# A minibinder against an Enterococcus response regulator

We began with a 75-residue minibinder that laid two helices and a loop against a LuxR family DNA-binding response regulator from Enterococcus.

The target sequence: MNILIADDHAMVRNALAFFINAQPDMRVVGDAADGHEVFMKLERLPVDVVLMDISMPPGENGLLTTKRVKESYSKVKVIMLTMHDEESYVRESLSAHAEGFILKNANDEILLEGIRKVYGGSRYYAGYTENELSEIELSDGDPLYASLSKREKEILPLIALGYNNKDISERLFISVKTVEVHKANIRKKLNIDGYAGLLRYSLKHHLVDF

The starting design: SSLDRVLRRPPEPPGLGEVLLREMARLRAEARAGRATPEVRELARAYRRLADFYLVRPAFAEVRRRVAEMAREIL

Structure prediction before any mutation:
């Protein structure tokens, strides 16, 4: 399979190319530092899979580049690479019709598994099942909810159900201080400061039932 | 479901009674203004279930009664 690497850091591109080219079933056929170069390379090279960095400043976001690639090169598979595990990027990647989503800090085996699955016609969003992805796609599309991380989504319903920080920390096997950080992030991302607001939000969006 | 497992525990959130009274009063105002939407009714049912599940101690009897009364007006 022929791979294009899109990342604005030459050392990242070179390291990925070295690793991928060691695989008997893979070959890096080009690289790109921004979305413009991605299109220039797709016009000239036989690309099966693009490894697309979400952030390639200055310029358009890799999510927008992906939307444009999928519109113009519908047979080309796109895997998003990211530094962040926030579900907002997962939701935007799904909306852009990317076939994959992998953290840049994932181990090499996860990257290779993801490339092979996507090339084989499956979706590969690291840390997500197909059911979880379908649920995200079927949600009411609230962008504030989508901005929450996976851990924040686990904590939000527990807050709404009235668990205190100690209960949450014991249930999730994390420190109380870590719970406090996540709760502060939830309140900031949802723009909600009080328990009543978080309870109403959780009930409205069907995160909890009674 | 996961909610069933959580709802079986008896501890009430701090200040839940005050929160439920304020939330129910707001929903009642919506209903009185002719806006008893499906969302308003669903929230009223959820708040009633929360009160019935958590506010079981005698100190909460008046709060439970007022929540139930407002829920009946909305539903």
């Amino acid at each position: 399979m022929n791979i294009l690497i899109a990342d604005d850091h030459a050392m990242v591109r070179n390291a990925l190319a070295f690793f991928i080219n060691a695989q008997p079933d893979m070959r890096v056929v080009g690289d790109a530092a921004d979305g413009h170069e991605v299109f220039m390379k797709l016009e000239r090279l036989p690309v099966d899979v693009v490894l697309m960095d979400i952030s390639m400043p200055p310029g358009e976001n890799g999510l927008l580049t992906t939307k444009r690639v999928k519109e113009s090169y519908s047979k080309v598979k796109v895997i998003m690479l990211t530094m962040h595990d926030e579900e907002s990027y997962v939701r935007e990647s799904l909306s852009a019709h990317a076939e994959g989503f992998i953290l840049k800090n994932a181990n090499d085996e996860i990257l290779l598994e993801g490339i092979r699955k996507v090339y084989g016609g499956s979706r590969y969003y690291a840390g997500y099942t197909e059911n979880e992805l379908s649920e995200i796609e079927l949600s009411d599309g609230d962008p504030l909810y989508a901005s929450l991380s996976k851990r924040e989504k686990e904590i939000l319903p527990l807050i709404a159900l009235g668990y205190n920080n100690k209960d949450i920390s014991e249930r999730l096997f994390i420190s109380v201080k870590t719970v406090e950080v996540h709760k502060a992030n939830i309140r900031k991302k949802l723009n909600i400061d009080g328990y009543a607001g978080l309870l109403r939000y959780s009930l409205k969006h069907h995160l909890v039932d009674f | 479901s996961s909610l069933d497992r959580v709802l079986r525990r008896p501890p009430e959130p701090p200040g839940l009674g005050e929160v439920l009274l304020r939330e129910m009063a707001r929903l009642r105002a919506e209903a009185r203004a002719g806006r008893a939407t499906p969302e308003v009714r669903e929230l009223a049912r959820a708040y009633r279930r929360l009160a019935d599940f958590y506010l079981v101690r005698p100190a909460f009897a008046e709060v439970r009664r007022r929540v139930a009364e407002m829920a009946r007006e909305i539903l």

Every structure here, and every verdict on whether binding rose, fell or held, was computed rather than measured.

Helix 2 did most of the touching: L43, A46, Y47 and L50 covered target L199, R200, L203 and F210, while R49 and Y54 hydrogen-bonded to the target's backbone. On helix 1, V19 met target A196, and both E23 and R26 lay near target R200. In the leading loop, P13 rested on target G162 and Y195.

Each trial modified the best design so far, the parent sequence. Residues belong to the binder unless marked as the target's.

## Helix 2 and its neighbors

In trial 1, binding with V19->I/Y54->W was predicted to improve, and both replacements were kept. I19 still sat on target A196. Y54 had hydrogen-bonded to the backbone of target L161, whereas W54 lay against target L161, G162 and F210. The broader ring plausibly buried more nonpolar surface, though I19 may have contributed.

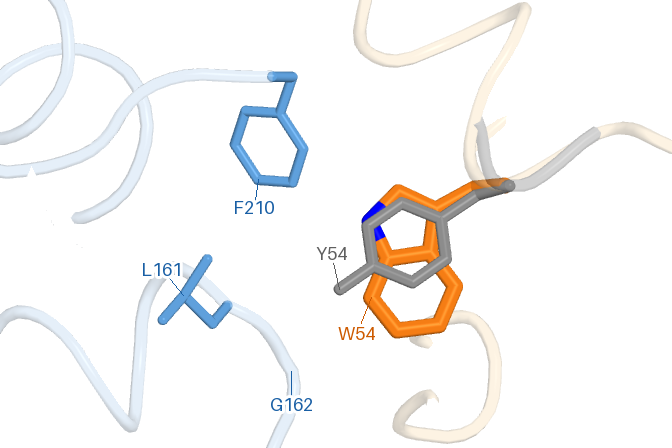
Y54->W beside target L161, G162 and F210, with the old side chain gray, the new one orange and target residues blue. Only one of the repeated predictions is pictured each time, with dashes for its possible hydrogen bonds; some don't hold up in repeat predictions, and the text doesn't count them.

Introduced in trial 2, Y47->D/F53->I was a large setback for predicted binding and was dropped. Y47 had covered target L203, and F53 target P58 and F210. The variant could not be placed reliably, but removing two rings and bringing a charge to a nonpolar surface was a likely cause.

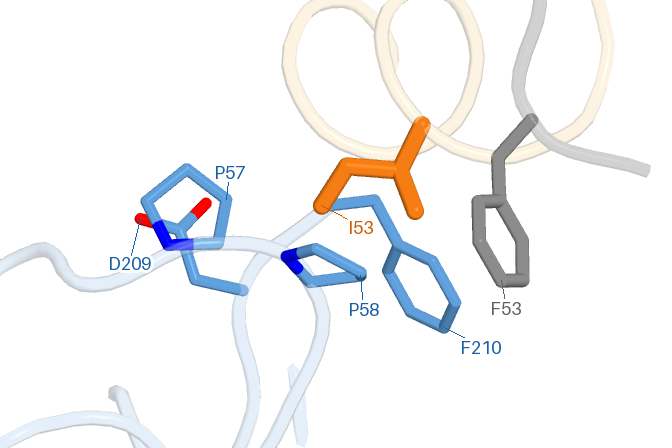
F53->I near target P57, P58, D209 and F210.

Trial 3, R8->M/L43->R, seemed to hurt modelled binding badly, so the parent sequence stayed. R8 had made a backbone hydrogen bond to target Y163, and L43 had leaned on target L203 and K204. No trustworthy pose emerged; arginine was perhaps too polar for the leucine's seat.

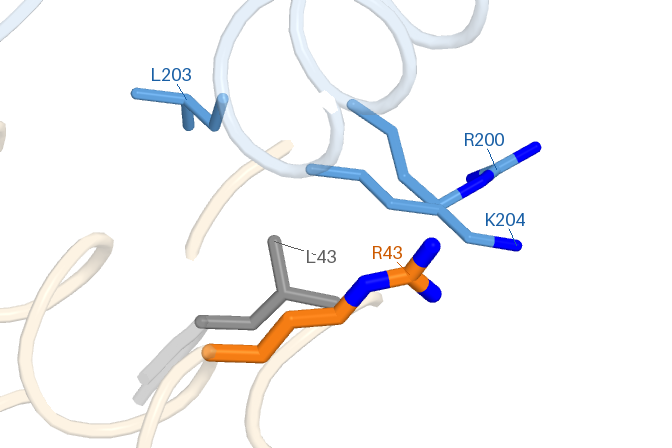
L43->R near target R200, L203 and K204.

Adding E23->D/L50->F in trial 4 was expected to make binding weaker, and neither was kept. D23 preserved the salt bridge to target R200 but lost the packing against it. F50 touched target L199 and F210 as leucine had, yet the binder shifted and L43 left target L203 and K204. Either the shorter acid or the bulkier ring could have moved it.

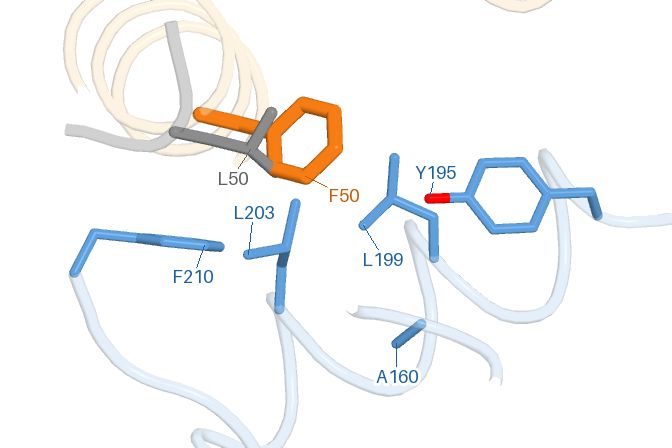
L50->F among target A160, Y195, L199, L203 and F210.

## Helix 1 at target A196, and the edge of helix 2

For trial 5, the prediction was that S1->E/I19->V weakened binding, and the pair was discarded. S1 had held no lasting contact, while I19 had rested on target A196. The extra carbon of isoleucine may have mattered, though the variant's placement was too uncertain to show it.

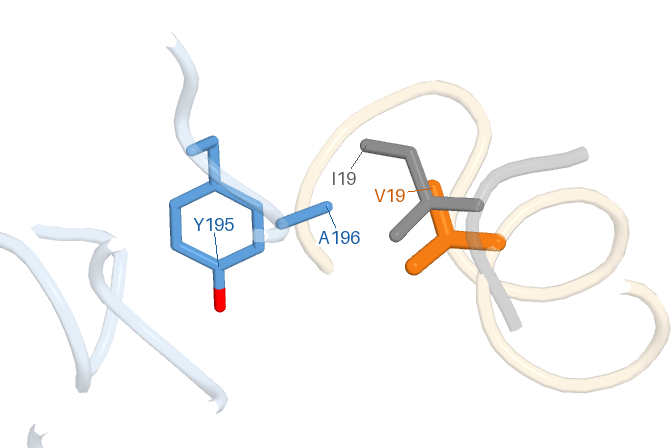
I19->V beside target Y195 and A196.

In trial 6, the I19->M/E42->R variant was computed to bind less strongly than the parent sequence, which stood. M19 still met target A196. E42 had hydrogen-bonded to target S88 near the like charge of target E86; R42 instead reached target Y89 and H206 and bonded to the backbone of target L203 and K204. Losses elsewhere may have outweighed that: L43 left target K204, W54 left target F210, and R49 lost its salt bridge to target D209.

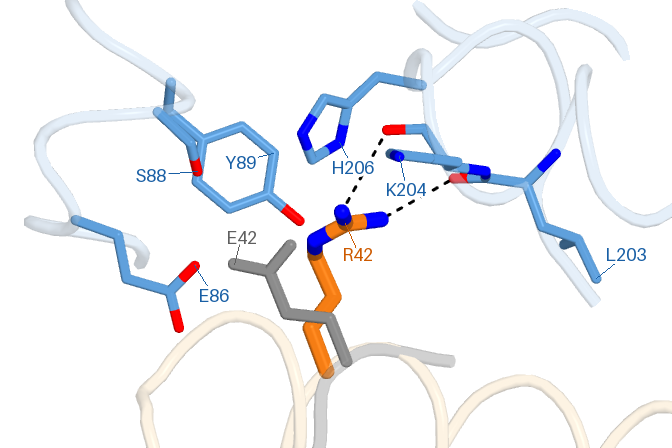
E42->R among target E86, S88, Y89, L203, K204 and H206.

Predicted binding with I19->N/E42->M, trial 7, worsened sharply, with no dependable pose, and both were dropped. N19 put a polar amide where isoleucine had covered target A196, and M42 could not keep glutamate's hydrogen bond to target S88. Either might have been costly.

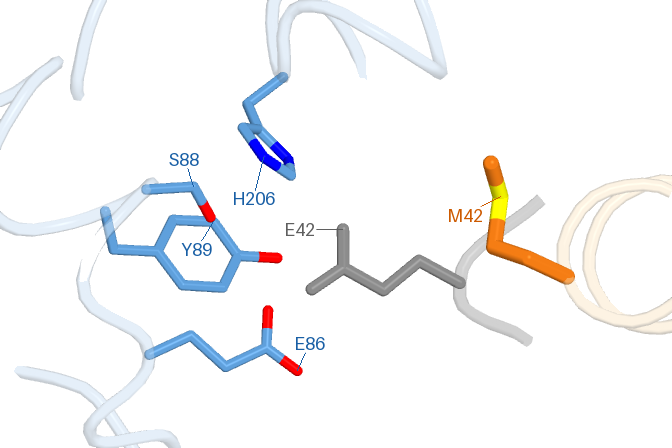
E42->M near target E86, S88, Y89 and H206.

## The leading loop and the surface around target F210

Introduced in trial 8, L7->Y/L50->A was an improvement for modelled binding and joined the parent sequence. L7 had only grazed target D34 and R171, whereas Y7 settled against that arginine. A50 kept target F210 but gave up target L199. A smaller side chain may have let helix 2 seat more comfortably, although the tyrosine could also have helped.

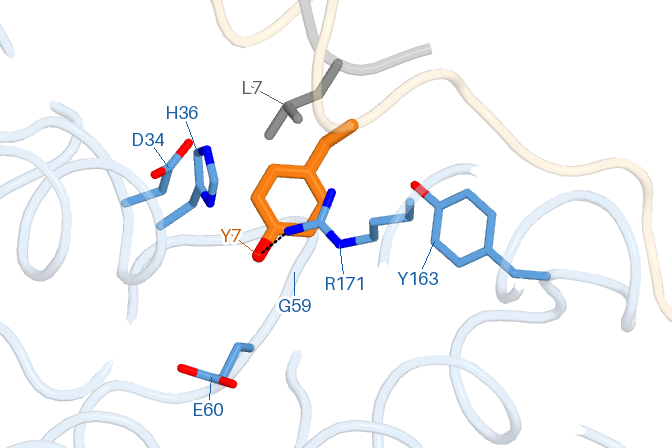
L7->Y near target D34, Y163 and R171.

Trial 9, L43->R/F53->Y, appeared to hurt predicted binding greatly and was set aside. L43 had covered target L203 and K204, and F53 target P58 and F210; the variant found no convincing position. Since R43 had now fared this way with two different partners, it was the likelier culprit.

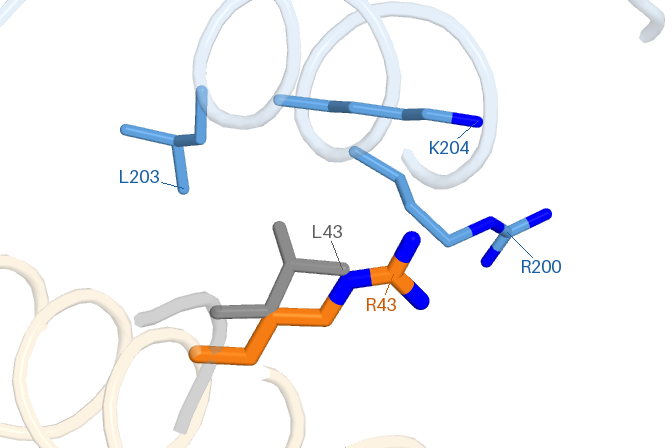
L43->R beside target R200, L203 and K204.

## The helical face around target R200 and L203

Adding R26->Q/F60->E in trial 10 was expected to make binding tighter, and both were carried forward. R26 had held a positive charge near target R200, while Q26 made no persistent contact. Position 60, on helix 3, made none before or after. The binder shifted, P10 gained target L161, and E42 moved away from target E86. Relief of repulsion was a reasonable reading, though neither replacement was tested alone.

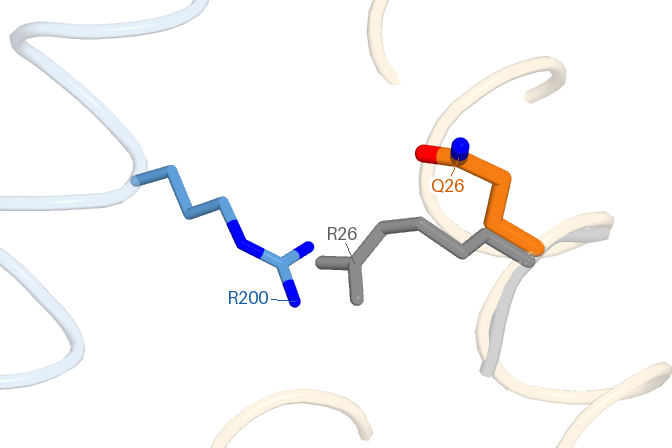
R26->Q beside target R200.

For trial 11, the prediction was that A50->L/W54->Y greatly weakened binding, so A50 and W54 stayed. L50 added target L199 to its contact with target F210. Y54 also kept target F210, but traded packing on target L161 for a backbone hydrogen bond, and the pose shifted. This surface apparently preferred a small residue at 50 alongside a broad ring at 54.

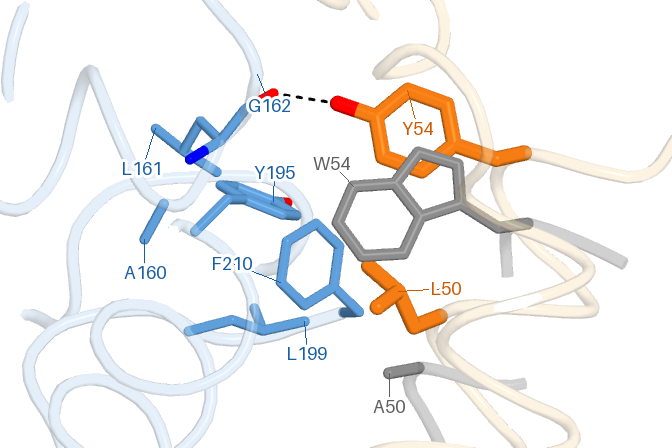
A50->L/W54->Y near target L161, G162, L199 and F210.

In trial 12, the L16->Y/L43->D variant was computed to bind far less strongly than the parent sequence and was discarded. L16 had just brushed target Y195 and L199, while L43 had lain on target L203 and K204. The new arrangement was unresolved, but the result suggested that neither sign of charge suited position 43.

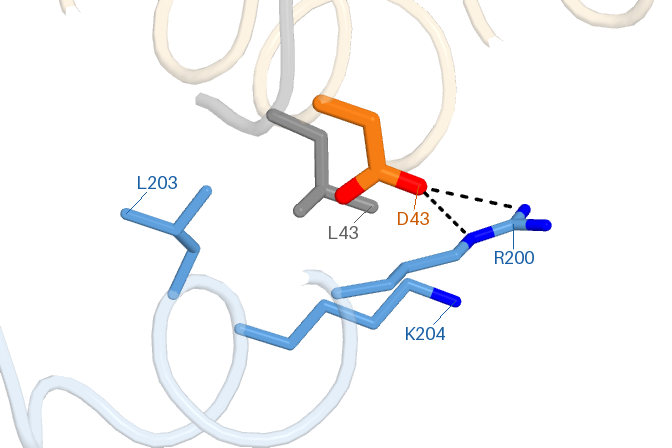
L43->D near target R200, L203 and K204.

Modelled binding with D4->E/A46->E, trial 13, worsened greatly, and neither was retained. Position 4 had no stable contact either way. E46 touched target L203 as alanine had, but brought its charge near target D209, and the shifted pose returned E42 toward target E86. Repulsion between acids probably contributed.

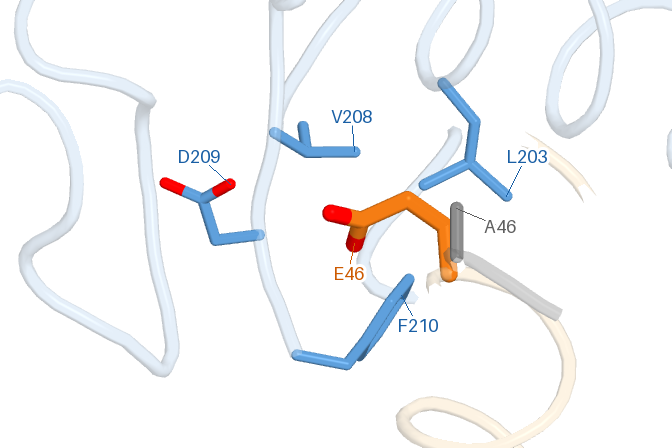
A46->E beside target L203, V208, D209 and F210.

Introduced in trial 14, S1->A/L16->M was roughly neutral for predicted binding, so the parent sequence was unchanged. A1 grazed target E37, where serine had lacked a regular partner, and M16 firmed up a faint contact with target Y195. E42 again approached target E86, perhaps offsetting those small gains.

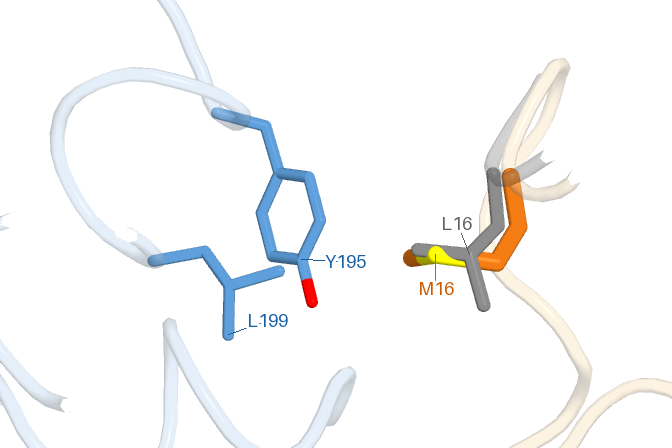
L16->M beside target Y195 and L199.

## The loop along target Y163 and the far end of helix 2

Trial 15, Y7->L/V56->T, seemed to help computed binding, and both were adopted. By then Y7 no longer held a steady contact, and the restored leucine lay against target Y163 and R171. Position 56 had no lasting contact in either form. The better side chain at 7 apparently depended on how the rest of the binder sat.

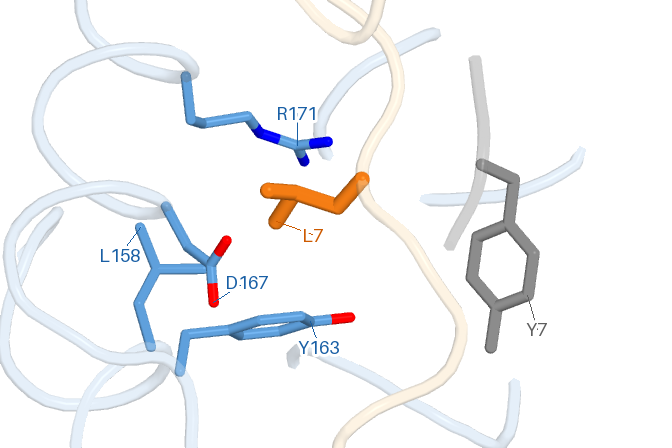
Y7->L near target L158, Y163, D167 and R171.

Adding P13->T/A50->L in trial 16 was expected to make binding much weaker, and the pair was dropped. The binder took a different pose: position 13 moved from target Y195 to target N164, and L50 touched target L161 as well as target F210. Losing proline's rigidity, adding bulk at 50, or both could have unseated it.

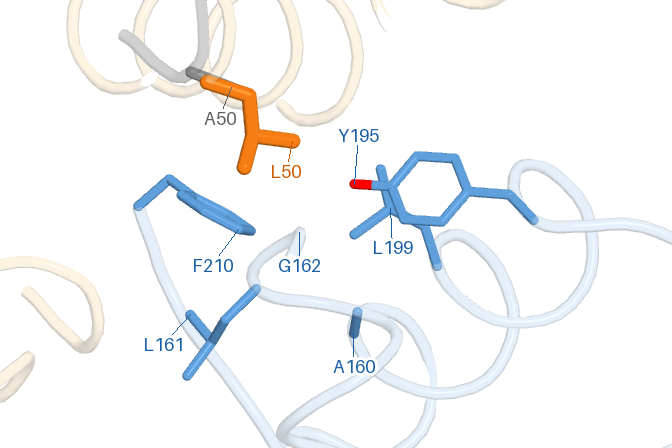
A50->L among target L161, Y195, L199 and F210.

For trial 17, the prediction was that R9->Y/A50->R severely weakened binding, so neither was kept. R9 had only skimmed target Y163, and A50 had sat against target F210. With no credible pose to inspect, I could only infer that a long, charged side chain fitted poorly in that nonpolar spot.

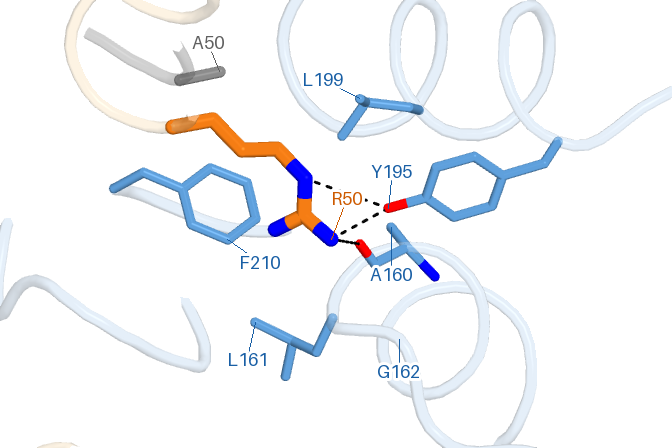
A50->R among target L161, Y195, L199 and F210.

In trial 18, the R49->F/F53->W variant was modelled as binding far less strongly than the parent sequence, which stood. F49 still touched target F210 but lost arginine's hydrogen bond to that residue's backbone and its salt bridge to target D209. W53 kept target P58 and F210, while P11 came off target G162 and Y163. The lost polar anchors were the likeliest cause, though the larger ring at 53 was not cleared.

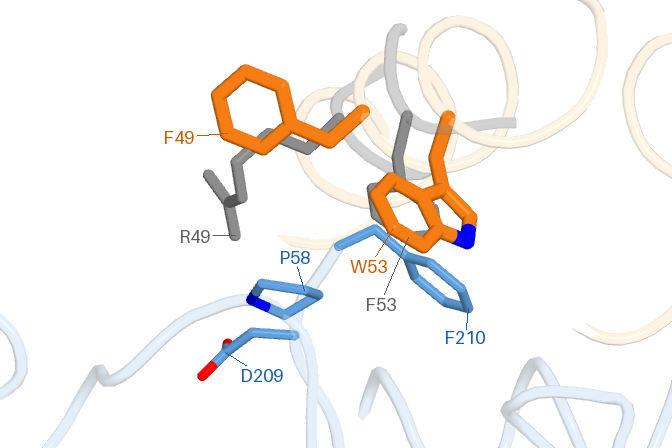
R49->F/F53->W beside target P58, D209 and F210.

## The whole interface

The best design overall came from trial 15. It carried V19->I/R26->Q/L50->A/Y54->W/V56->T/F60->E, had a confidently modelled interface, and was predicted to bind far better than the start.

Its sequence: SSLDRVLRRPPEPPGLGEILLREMAQLRAEARAGRATPEVRELARAYRRAADFWLTRPAEAEVRRRVAEMAREIL

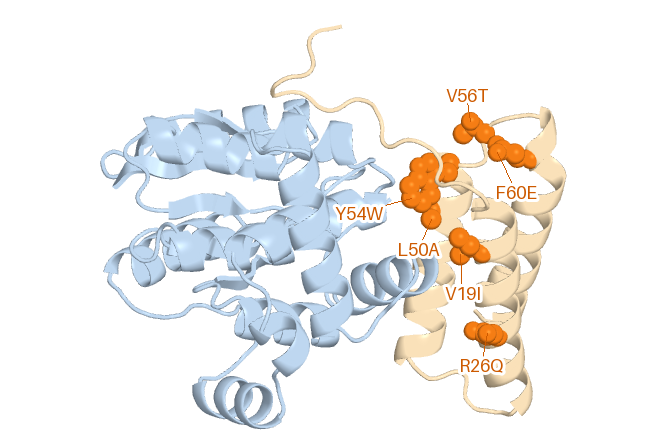
The final complex, with the target pale blue, the binder pale orange and side chains that differ from the start as orange spheres.

So what did this target want? The predictions favored a largely nonpolar face on helix 2, with L43, A46 and Y47 over target L203, F53 on target P58 and F210, and a broad W54 on target L161 and F210. Within that face they favored a small alanine at 50. Helix 1 supplied a branched, nonpolar I19 against target Y195 and A196, while L7, R8 and the prolines at 10, 11 and 13 held the loop along target Y163 and nearby residues.

Charge was favored where it had a partner: E23 with target R200, E39 with target K204, and R49 with target D209. Because replacements always came in pairs, lessons about single positions remained inferences. With that caution, the predictions argued against charge at 43 or 47, bulk at 50, giving up the arginine at 49, and placing like charges beside target R200 or D209.